The target was phosphopantetheine adenylyltransferase from Coxiella burnetii.

Target sequence: MKPIAIYPGTFDPLTNGHVDIIERALPLFNKIIVACAPTSRKDPHLKLEERVNLIADVLTDERVEVLPLTGLLVDFAKTHQANFILRGLRAVSDFDYEFQLAHMNYQLSPEIETIFLPAREGYSYVSGTMVREIVTLGGDVSPFVPPLVARHLQKRREK

Starting minibinder sequence: MNLSEEEIEEMIERILKRLEEKNPELAKIVDKIVEMGESGKVEPESGAPLSDDVENMDIRELIEQLFRFVMVLVQKREAR

Predicted complex (target, then binder):
């Protein structure tokens, strides 16, 4: 039985770093569910449904499914028969947080494992936060995000 | 839900205390996650709607709500 992985995140927006992680993980799993989490940010650049739809337009591989995250992550994984949580690591500073999350999730559901992939050197500087900051300052995000994402963000700015 | 920053902070404390009563080891881990989330540098993920019925929550519900309240707290602090 081939495994299913959940790749959770806010994806506000989806970046080239996120896509790199997904593409590198695809050979390991039968399916990857990209689970798009709500955000508390005061002025989110993209609403949850908008993010889910945009990610689905970018990630067309049949092994990728894009869904809103509902409830607690380990419970969501169980509902979708996924035994793996996929996380990316951009920097050493991310590790403490990611380790605590993985430890918590294992304590809650020992049958679910967390797998980490390090960001490739060319993507270690790309984050949703950085992209959102560039958009706020009126800059060009096209080097950092998929073309559909860049076009979508440009259309929102022109409104 | 229109809670003040102080009311949200009190709710976070109540949930953490309740979690500690149920599972002290897990509560230590979760407390570290909450501390990091409150700094605003990371964003704990939860898809749950807010609820204040803390006394009847199991461990999983407590964690779901805790992450949501932390997210709302950060939002409130940024709005000030």
């Amino acid at each position: 039985m081939k495994p299913i992985a959940i790749y959770p995140g806010t994806f506000d927006p989806l970046t080239n770093g996120h896509v790199d992680i997904i593409e590198r993980a695809l050979p390991l799993f039968n399916k990857i569910i990209v689970a798009c989490a709500p955000t508390s940010r005061k002025d989110p650049h993209l609403k949850l449904e908008e993010r889910v739809n945009l990610i689905a337009d970018v990630l067309t591989d049949e092994r990728v499914e894009v869904l809103p995250l509902t409830g607690l992550l380990v419970d969501f994984a169980k509902t979708h028969q996924a035994n793996f949580i996929l996380r990316g690591l951009r920097a050493v500073s991310d590790f403490d947080y990611e380790f605590q999350l993985a430890h918590m999730n294992y304590q809650l559901s020992p049958e679910i494992e967390t797998i980490f992939l390090p960001a490739r050197e060319g993507y270690s500087y790309v984050s949703g936060t950085m992209v959102r900051e560039i958009v706020t300052l009126g800059g060009d995000v096209s080097p950092f995000v998929p073309p559909l994402v860049a076009r979508h963000l440009q259309k929102r700015r022109e409104k | 839900m229109n809670l003040s920053e102080e009311e949200i902070e009190e709710m976070i404390e109540r949930i953490l205390k309740r979690l500690e009563e149920k599972n002290p080891e897990l509560a230590k881990i979760v407390d570290k996650i909450v501390e990091m989330g409150e700094s605003g540098k990371v964003e704990p993920e939860s898809g749950a709607p807010l609820s204040d019925d803390v006394e009847n929550m199991d461990i999983r519900e407590l964690i779901e709500q805790l992450f949501r309240f932390v997210m709302v707290l950060v939002q409130k602090r940024e709005a000030r």

Every structure and outcome here was computed, and none was confirmed by experiment.

The first variant carried Gln75Arg, in the binder's third helix, where glutamine lay against target Ser40 and Lys42. The swap probably made no real difference to predicted affinity, and the starting design remained the incumbent. Arginine hydrogen-bonded to the backbone of target Ser40 and touched Arg41, apparently an even trade.

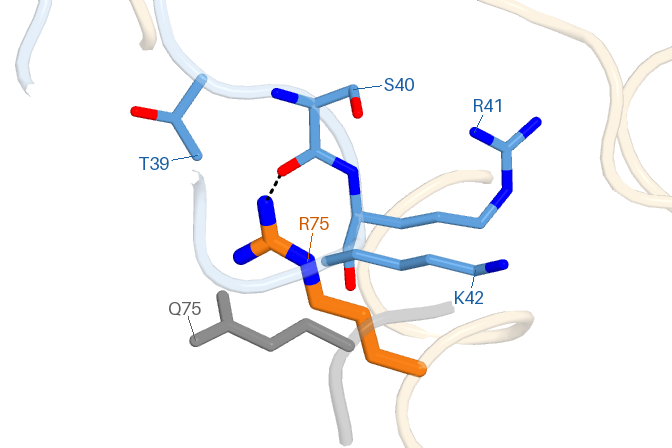
Gln75Arg beside target Ser40, Arg41 and Lys42, with the old side chain gray, the new one orange and target residues blue. The close-ups each come from a single predicted structure, whose polar contacts are dashed; the discussion ignores those that don't recur across predictions.

Ile63Val shortened a third-helix side chain that touched target Leu72, Met104 and Leu108. No net effect on predicted binding followed, and isoleucine stayed. Valine reached only Met104, suggesting that this hydrophobic patch tolerated a slightly smaller nonpolar partner.

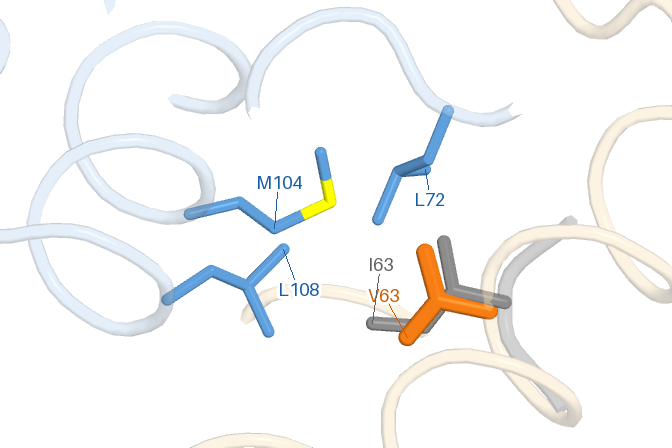
Ile63Val with target Leu72, Met104 and Leu108.

Glu45Tyr replaced a binder loop residue that touched target Ala37 and formed a salt bridge with Arg87. The swap appeared beneficial to predicted binding, and this variant became the incumbent. Tyrosine gave up the salt bridge but rested against target Ala37 and Leu69. Covering these nonpolar side chains with a ring was probably worth more than the charge pair.

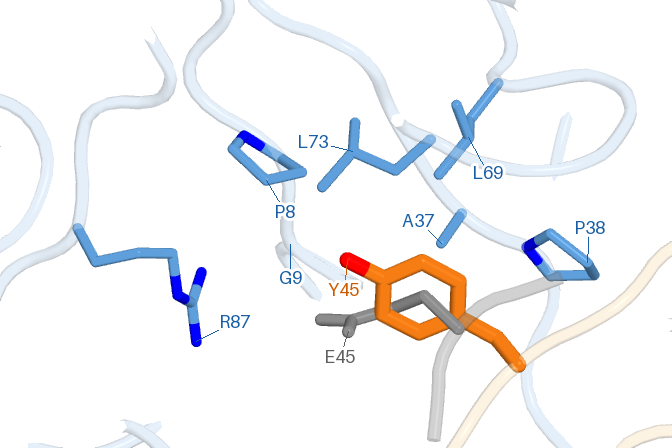
Glu45Tyr among target Ala37, Pro38, Leu69 and Arg87.

The next variant combined Glu43Asp with Tyr45Glu. In the binder's loop, Glu43 had hydrogen-bonded to target Ser40, while Tyr45 had covered target Ala37 and Leu69. The computed verdict was a probable loss in affinity, so the incumbent stood. The binder could not be placed reliably, leaving no contacts to interpret. Undoing the favorable tyrosine likely contributed, but the shorter acid's share was unknown.

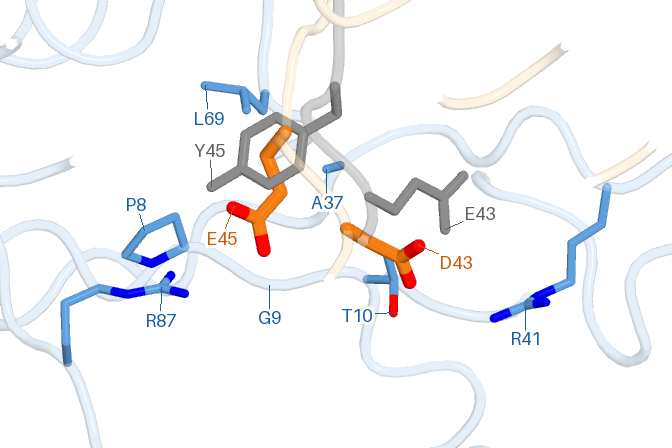
Tyr45Glu and Glu43Asp with target Thr10, Ala37, Arg41, Leu69 and Arg87.

Gly47Asp and Ala79Ile changed a loop glycine that only grazed target Pro38 and a third-helix alanine with no lasting target contact. What followed was enhanced predicted binding, and both swaps entered the incumbent. Asp47 met target Thr70 and hydrogen-bonded to the Gly71 backbone, while binder Ile79 lay against target Lys42. Either larger side chain could have helped by engaging more of the target's surface.

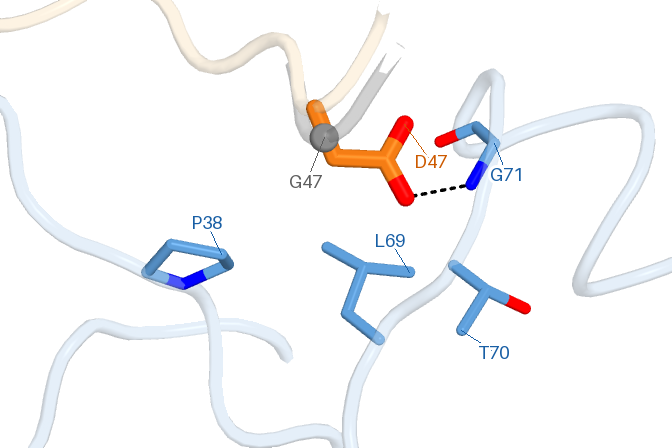
Gly47Asp near target Pro38, Leu69, Thr70 and Gly71.

Phe67Trp and Gln75Tyr came together in the third helix. The phenylalanine had touched target Met104, and the glutamine had met target Lys42 and hydrogen-bonded to the Ser40 backbone. The pair appeared severely detrimental to modelled binding and was dropped. The new rings still reached Met104 and Lys42, respectively, but the hydrogen bond vanished and binder Glu43 lost its packing against Ser40. Added bulk may have shifted the binder, though neither swap could be blamed alone.

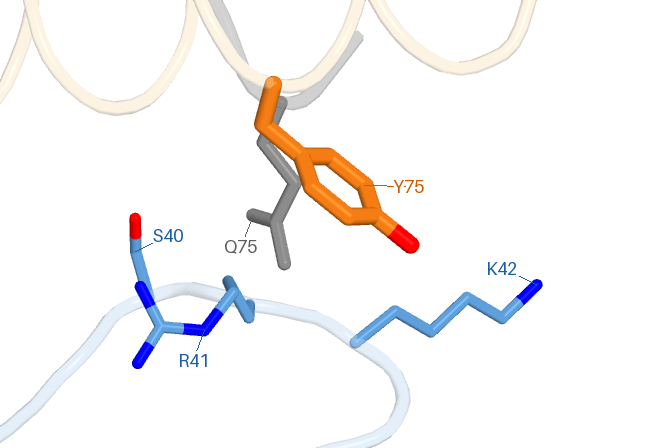
Gln75Tyr beside target Ser40, Arg41 and Lys42.

Ile33Trp was paired with Glu64Met. Ile33, in the binder's second helix, had nestled against target Gln100, Leu101 and Met104; Glu64, in the third, had touched target Leu72 and hydrogen-bonded to its backbone. The prediction pointed to a large loss in affinity, and the incumbent held. Tryptophan kept the isoleucine's partners and added target Tyr97, while methionine touched target Gly71 and Leu72 without the hydrogen bond. Contacts of binder Ile29 and Glu43 also changed. Crowding, the missing hydrogen bond or both may have outweighed the added contact.

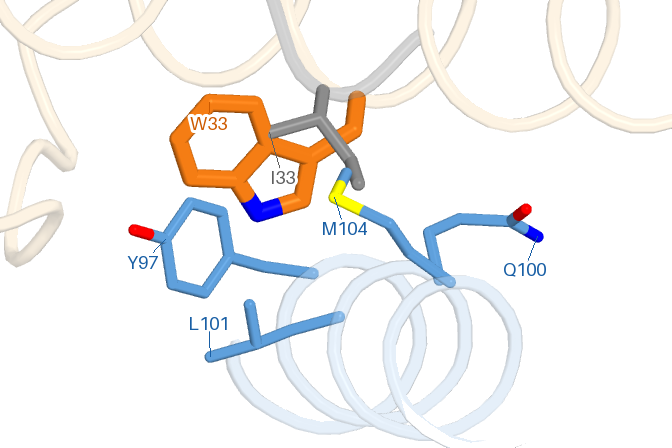
Ile33Trp with target Tyr97, Gln100, Leu101 and Met104.

Ile33Asn and Ile63Ser put polar groups where the binder had met target Gln100, Leu101, Met104 and Leu108. Predicted binding was greatly impaired, and neither swap was kept. No dependable arrangement of the complex emerged. Small polar side chains were probably poor partners for this largely hydrophobic surface, since burying them strips away water with little compensation.

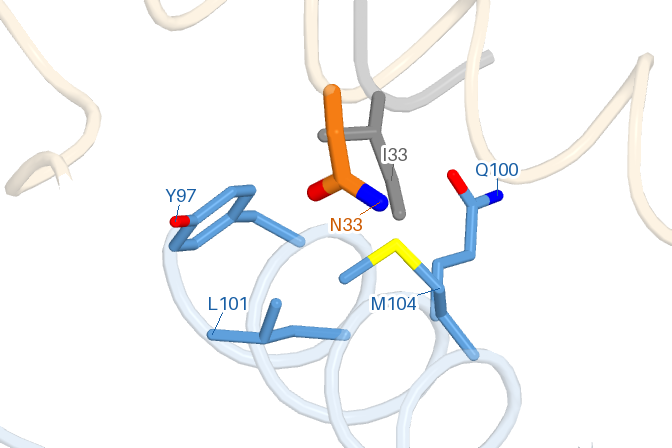
Ile33Asn with target Tyr97, Gln100, Leu101 and Met104.

Leu26Phe and Ile33Val altered the second helix, where leucine had touched target Met104 and Gln107, and isoleucine had touched Gln100, Leu101 and Met104. The combination appeared highly detrimental to predicted binding and was discarded. Again the binder's placement was uncertain. Both replacements were nonpolar, so size and shape probably mattered at one or both positions.

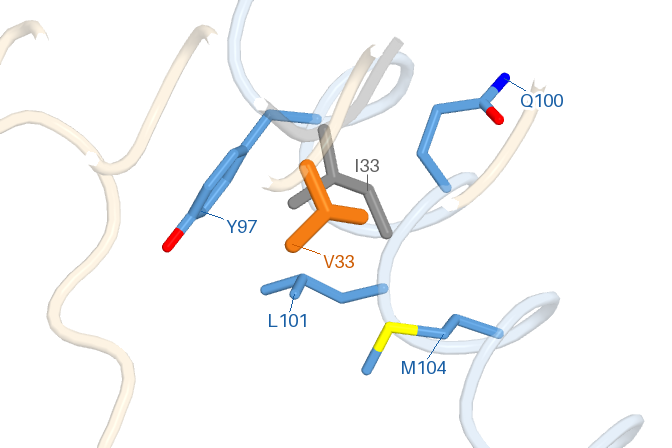
Ile33Val with target Tyr97, Gln100, Leu101 and Met104.

Gln75Arg returned on the current incumbent, whose glutamine hydrogen-bonded to the target's Ser40 backbone and touched Lys42. Predicted affinity was probably no different, and glutamine stayed. Arginine retained only the Lys42 contact, suggesting that the hydrogen bond was dispensable and that its loss alone did not explain the earlier result for Phe67Trp with Gln75Tyr.

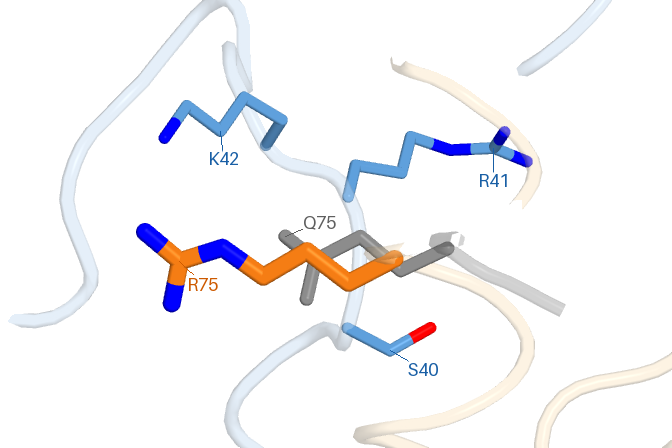
Gln75Arg beside target Ser40, Arg41 and Lys42.

Arg60Lys and Phe67Lys changed the third helix. The arginine had formed a salt bridge with target Asp75 near the like-charged Lys78, touched Leu72 and Leu108, and hydrogen-bonded to the Leu108 backbone. The phenylalanine had rested on target Met104. A large impairment of computed binding followed, and the variant was set aside. Binder Lys60 preserved the salt bridge and the Leu72 contact but lost Leu108, while binder Lys67 left Met104 and merely brushed Leu72. Contacts shifted in the binder's loop and second helix too. Losing arginine's reach, the ring's nonpolar cover or both could explain the result.

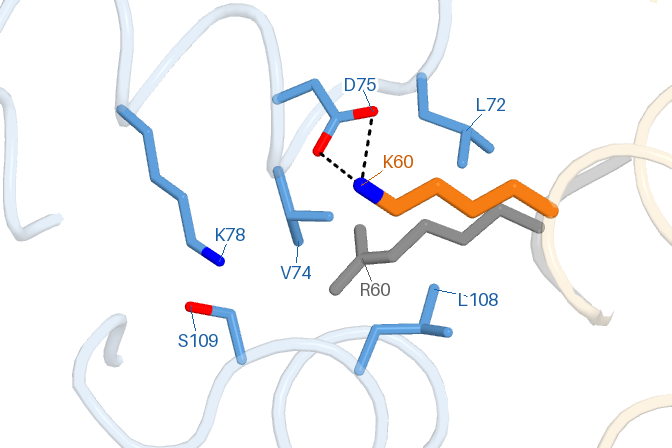
Arg60Lys among target Leu72, Asp75, Lys78 and Leu108.

Ile15Leu and Met36Phe changed a first-helix residue with no persistent target contact and a second-helix residue touching target Asp96, Tyr97 and Gln100. Together they appeared beneficial to predicted binding and were carried forward. Leu15 remained off the interface, Phe36 met target Asp96 and Tyr97, and binder Glu43 gained a salt bridge with target Arg41. A rigid aromatic ring beside Tyr97 was a plausible cause, although no variant isolated it.

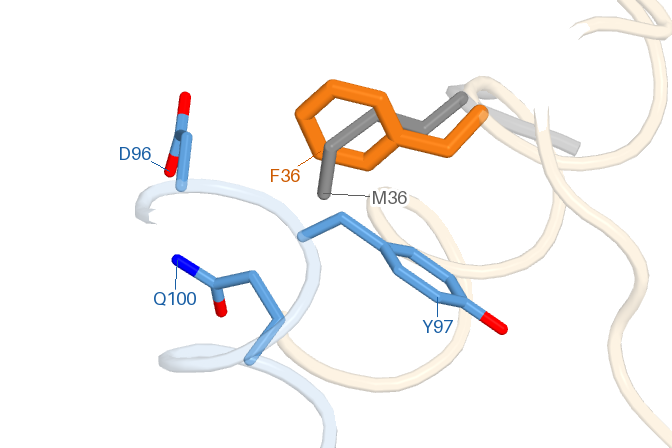
Met36Phe with target Asp96, Tyr97 and Gln100.

Glu35Lys reversed a second-helix charge that had no regular partner on the target. The likeliest reading was no real change in predicted affinity, and the incumbent stayed. Lysine found no partner either. Binder Gln75 lost its contact with target Lys42, apparently at little cost.

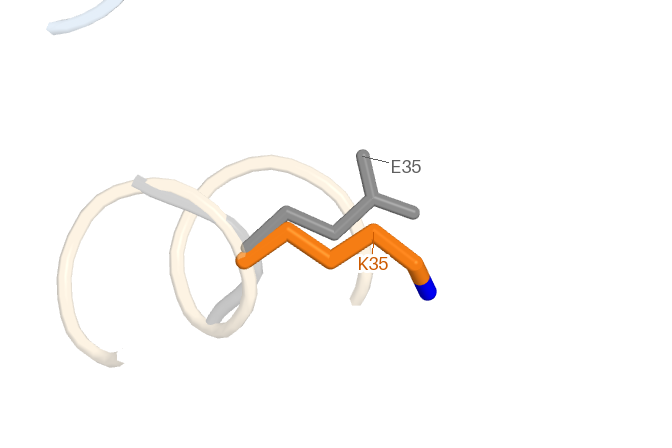
Glu35Lys, with no target residue near enough to draw.

Lys22Leu replaced a first-helix residue that did not consistently reach the target. It had no net effect on modelled binding and was not retained. Leucine also stayed clear. Binder Glu43 lost a hydrogen bond to target Thr39 and its salt bridge with Arg41, which suggested that neither was decisive.

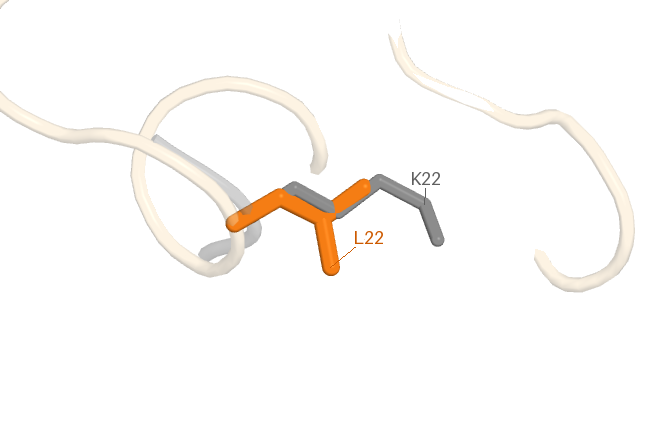
Lys22Leu, with no target residue near enough to draw.

Pro44Ile exchanged a loop proline that only skimmed target Tyr97. The swap appeared beneficial to predicted binding and joined the incumbent. Isoleucine touched Tyr97 just as lightly, but neighboring binder Glu43 left target Thr39 and Ser40 to lie against Thr10 and hydrogen-bond with it. The isoleucine's own contacts did not explain the gain; removing proline's backbone constraint may have let the loop settle differently.

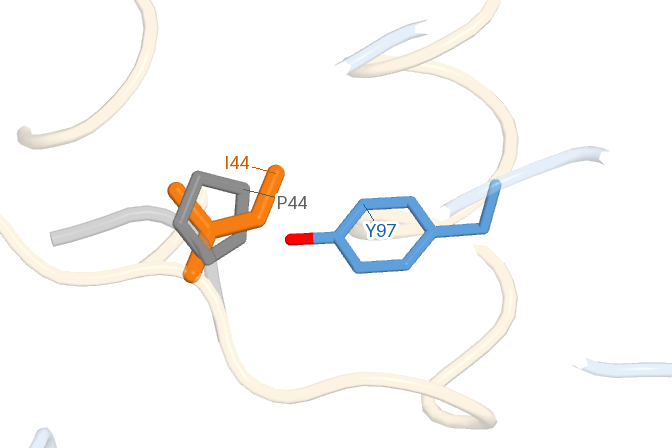
Pro44Ile near target Tyr97.

Arg18Lys altered another first-helix residue without a stable target contact. It probably made no real difference to predicted affinity, and arginine stayed. Lysine likewise remained outside the interface, where a swap that conserved charge would be expected to matter little.

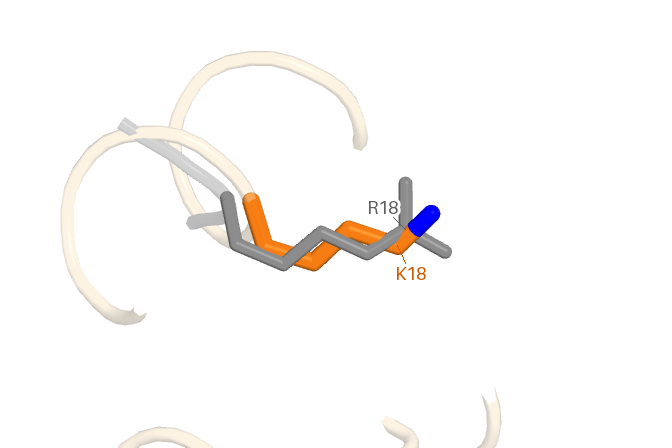
Arg18Lys, with no target residue near enough to draw.

The best design overall carried Ile15Leu, Met36Phe, Pro44Ile, Glu45Tyr, Gly47Asp and Ala79Ile. Its predicted binding was far better than that of the starting design, and its interface was modelled with confidence.

Final sequence: MNLSEEEIEEMIERLLKRLEEKNPELAKIVDKIVEFGESGKVEIYSDAPLSDDVENMDIRELIEQLFRFVMVLVQKREIR

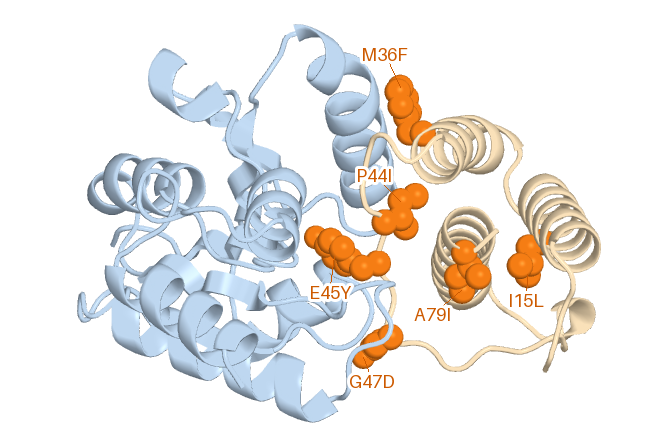
The whole final complex, with the target pale blue, the binder pale orange and side chains that differ from the start as orange spheres.

Against this target, the predictions favored a closely fitted hydrophobic center, with binder Leu26, Ile29, Val30, Ile33, Ile63 and Phe67 gathered around target Met104. Valine was tolerated at binder position 63, but every variant that replaced Ile33 or Phe67 fared far worse, always with a second swap present. Beside this center, the favored designs kept binder Arg60 against target Asp75 and Leu108, and binder Glu64 against target Leu72.

Around the edge, the predictions preferred tyrosine to glutamate at binder position 45, facing target Ala37 and Leu69, and isoleucine to proline at 44, with binder Glu43 reaching target Thr10. Binder Phe36 beside target Tyr97 and binder Asp47 at the target's Gly71 backbone were each favored as part of a pair. The aspartate's companion, Ile79, was no longer among the final contacts, and the single swaps at binder positions 18, 22, 35 and 75 offered little. The predictions argued chiefly against combinations that put polar, charged or bulkier side chains into the center around target Met104.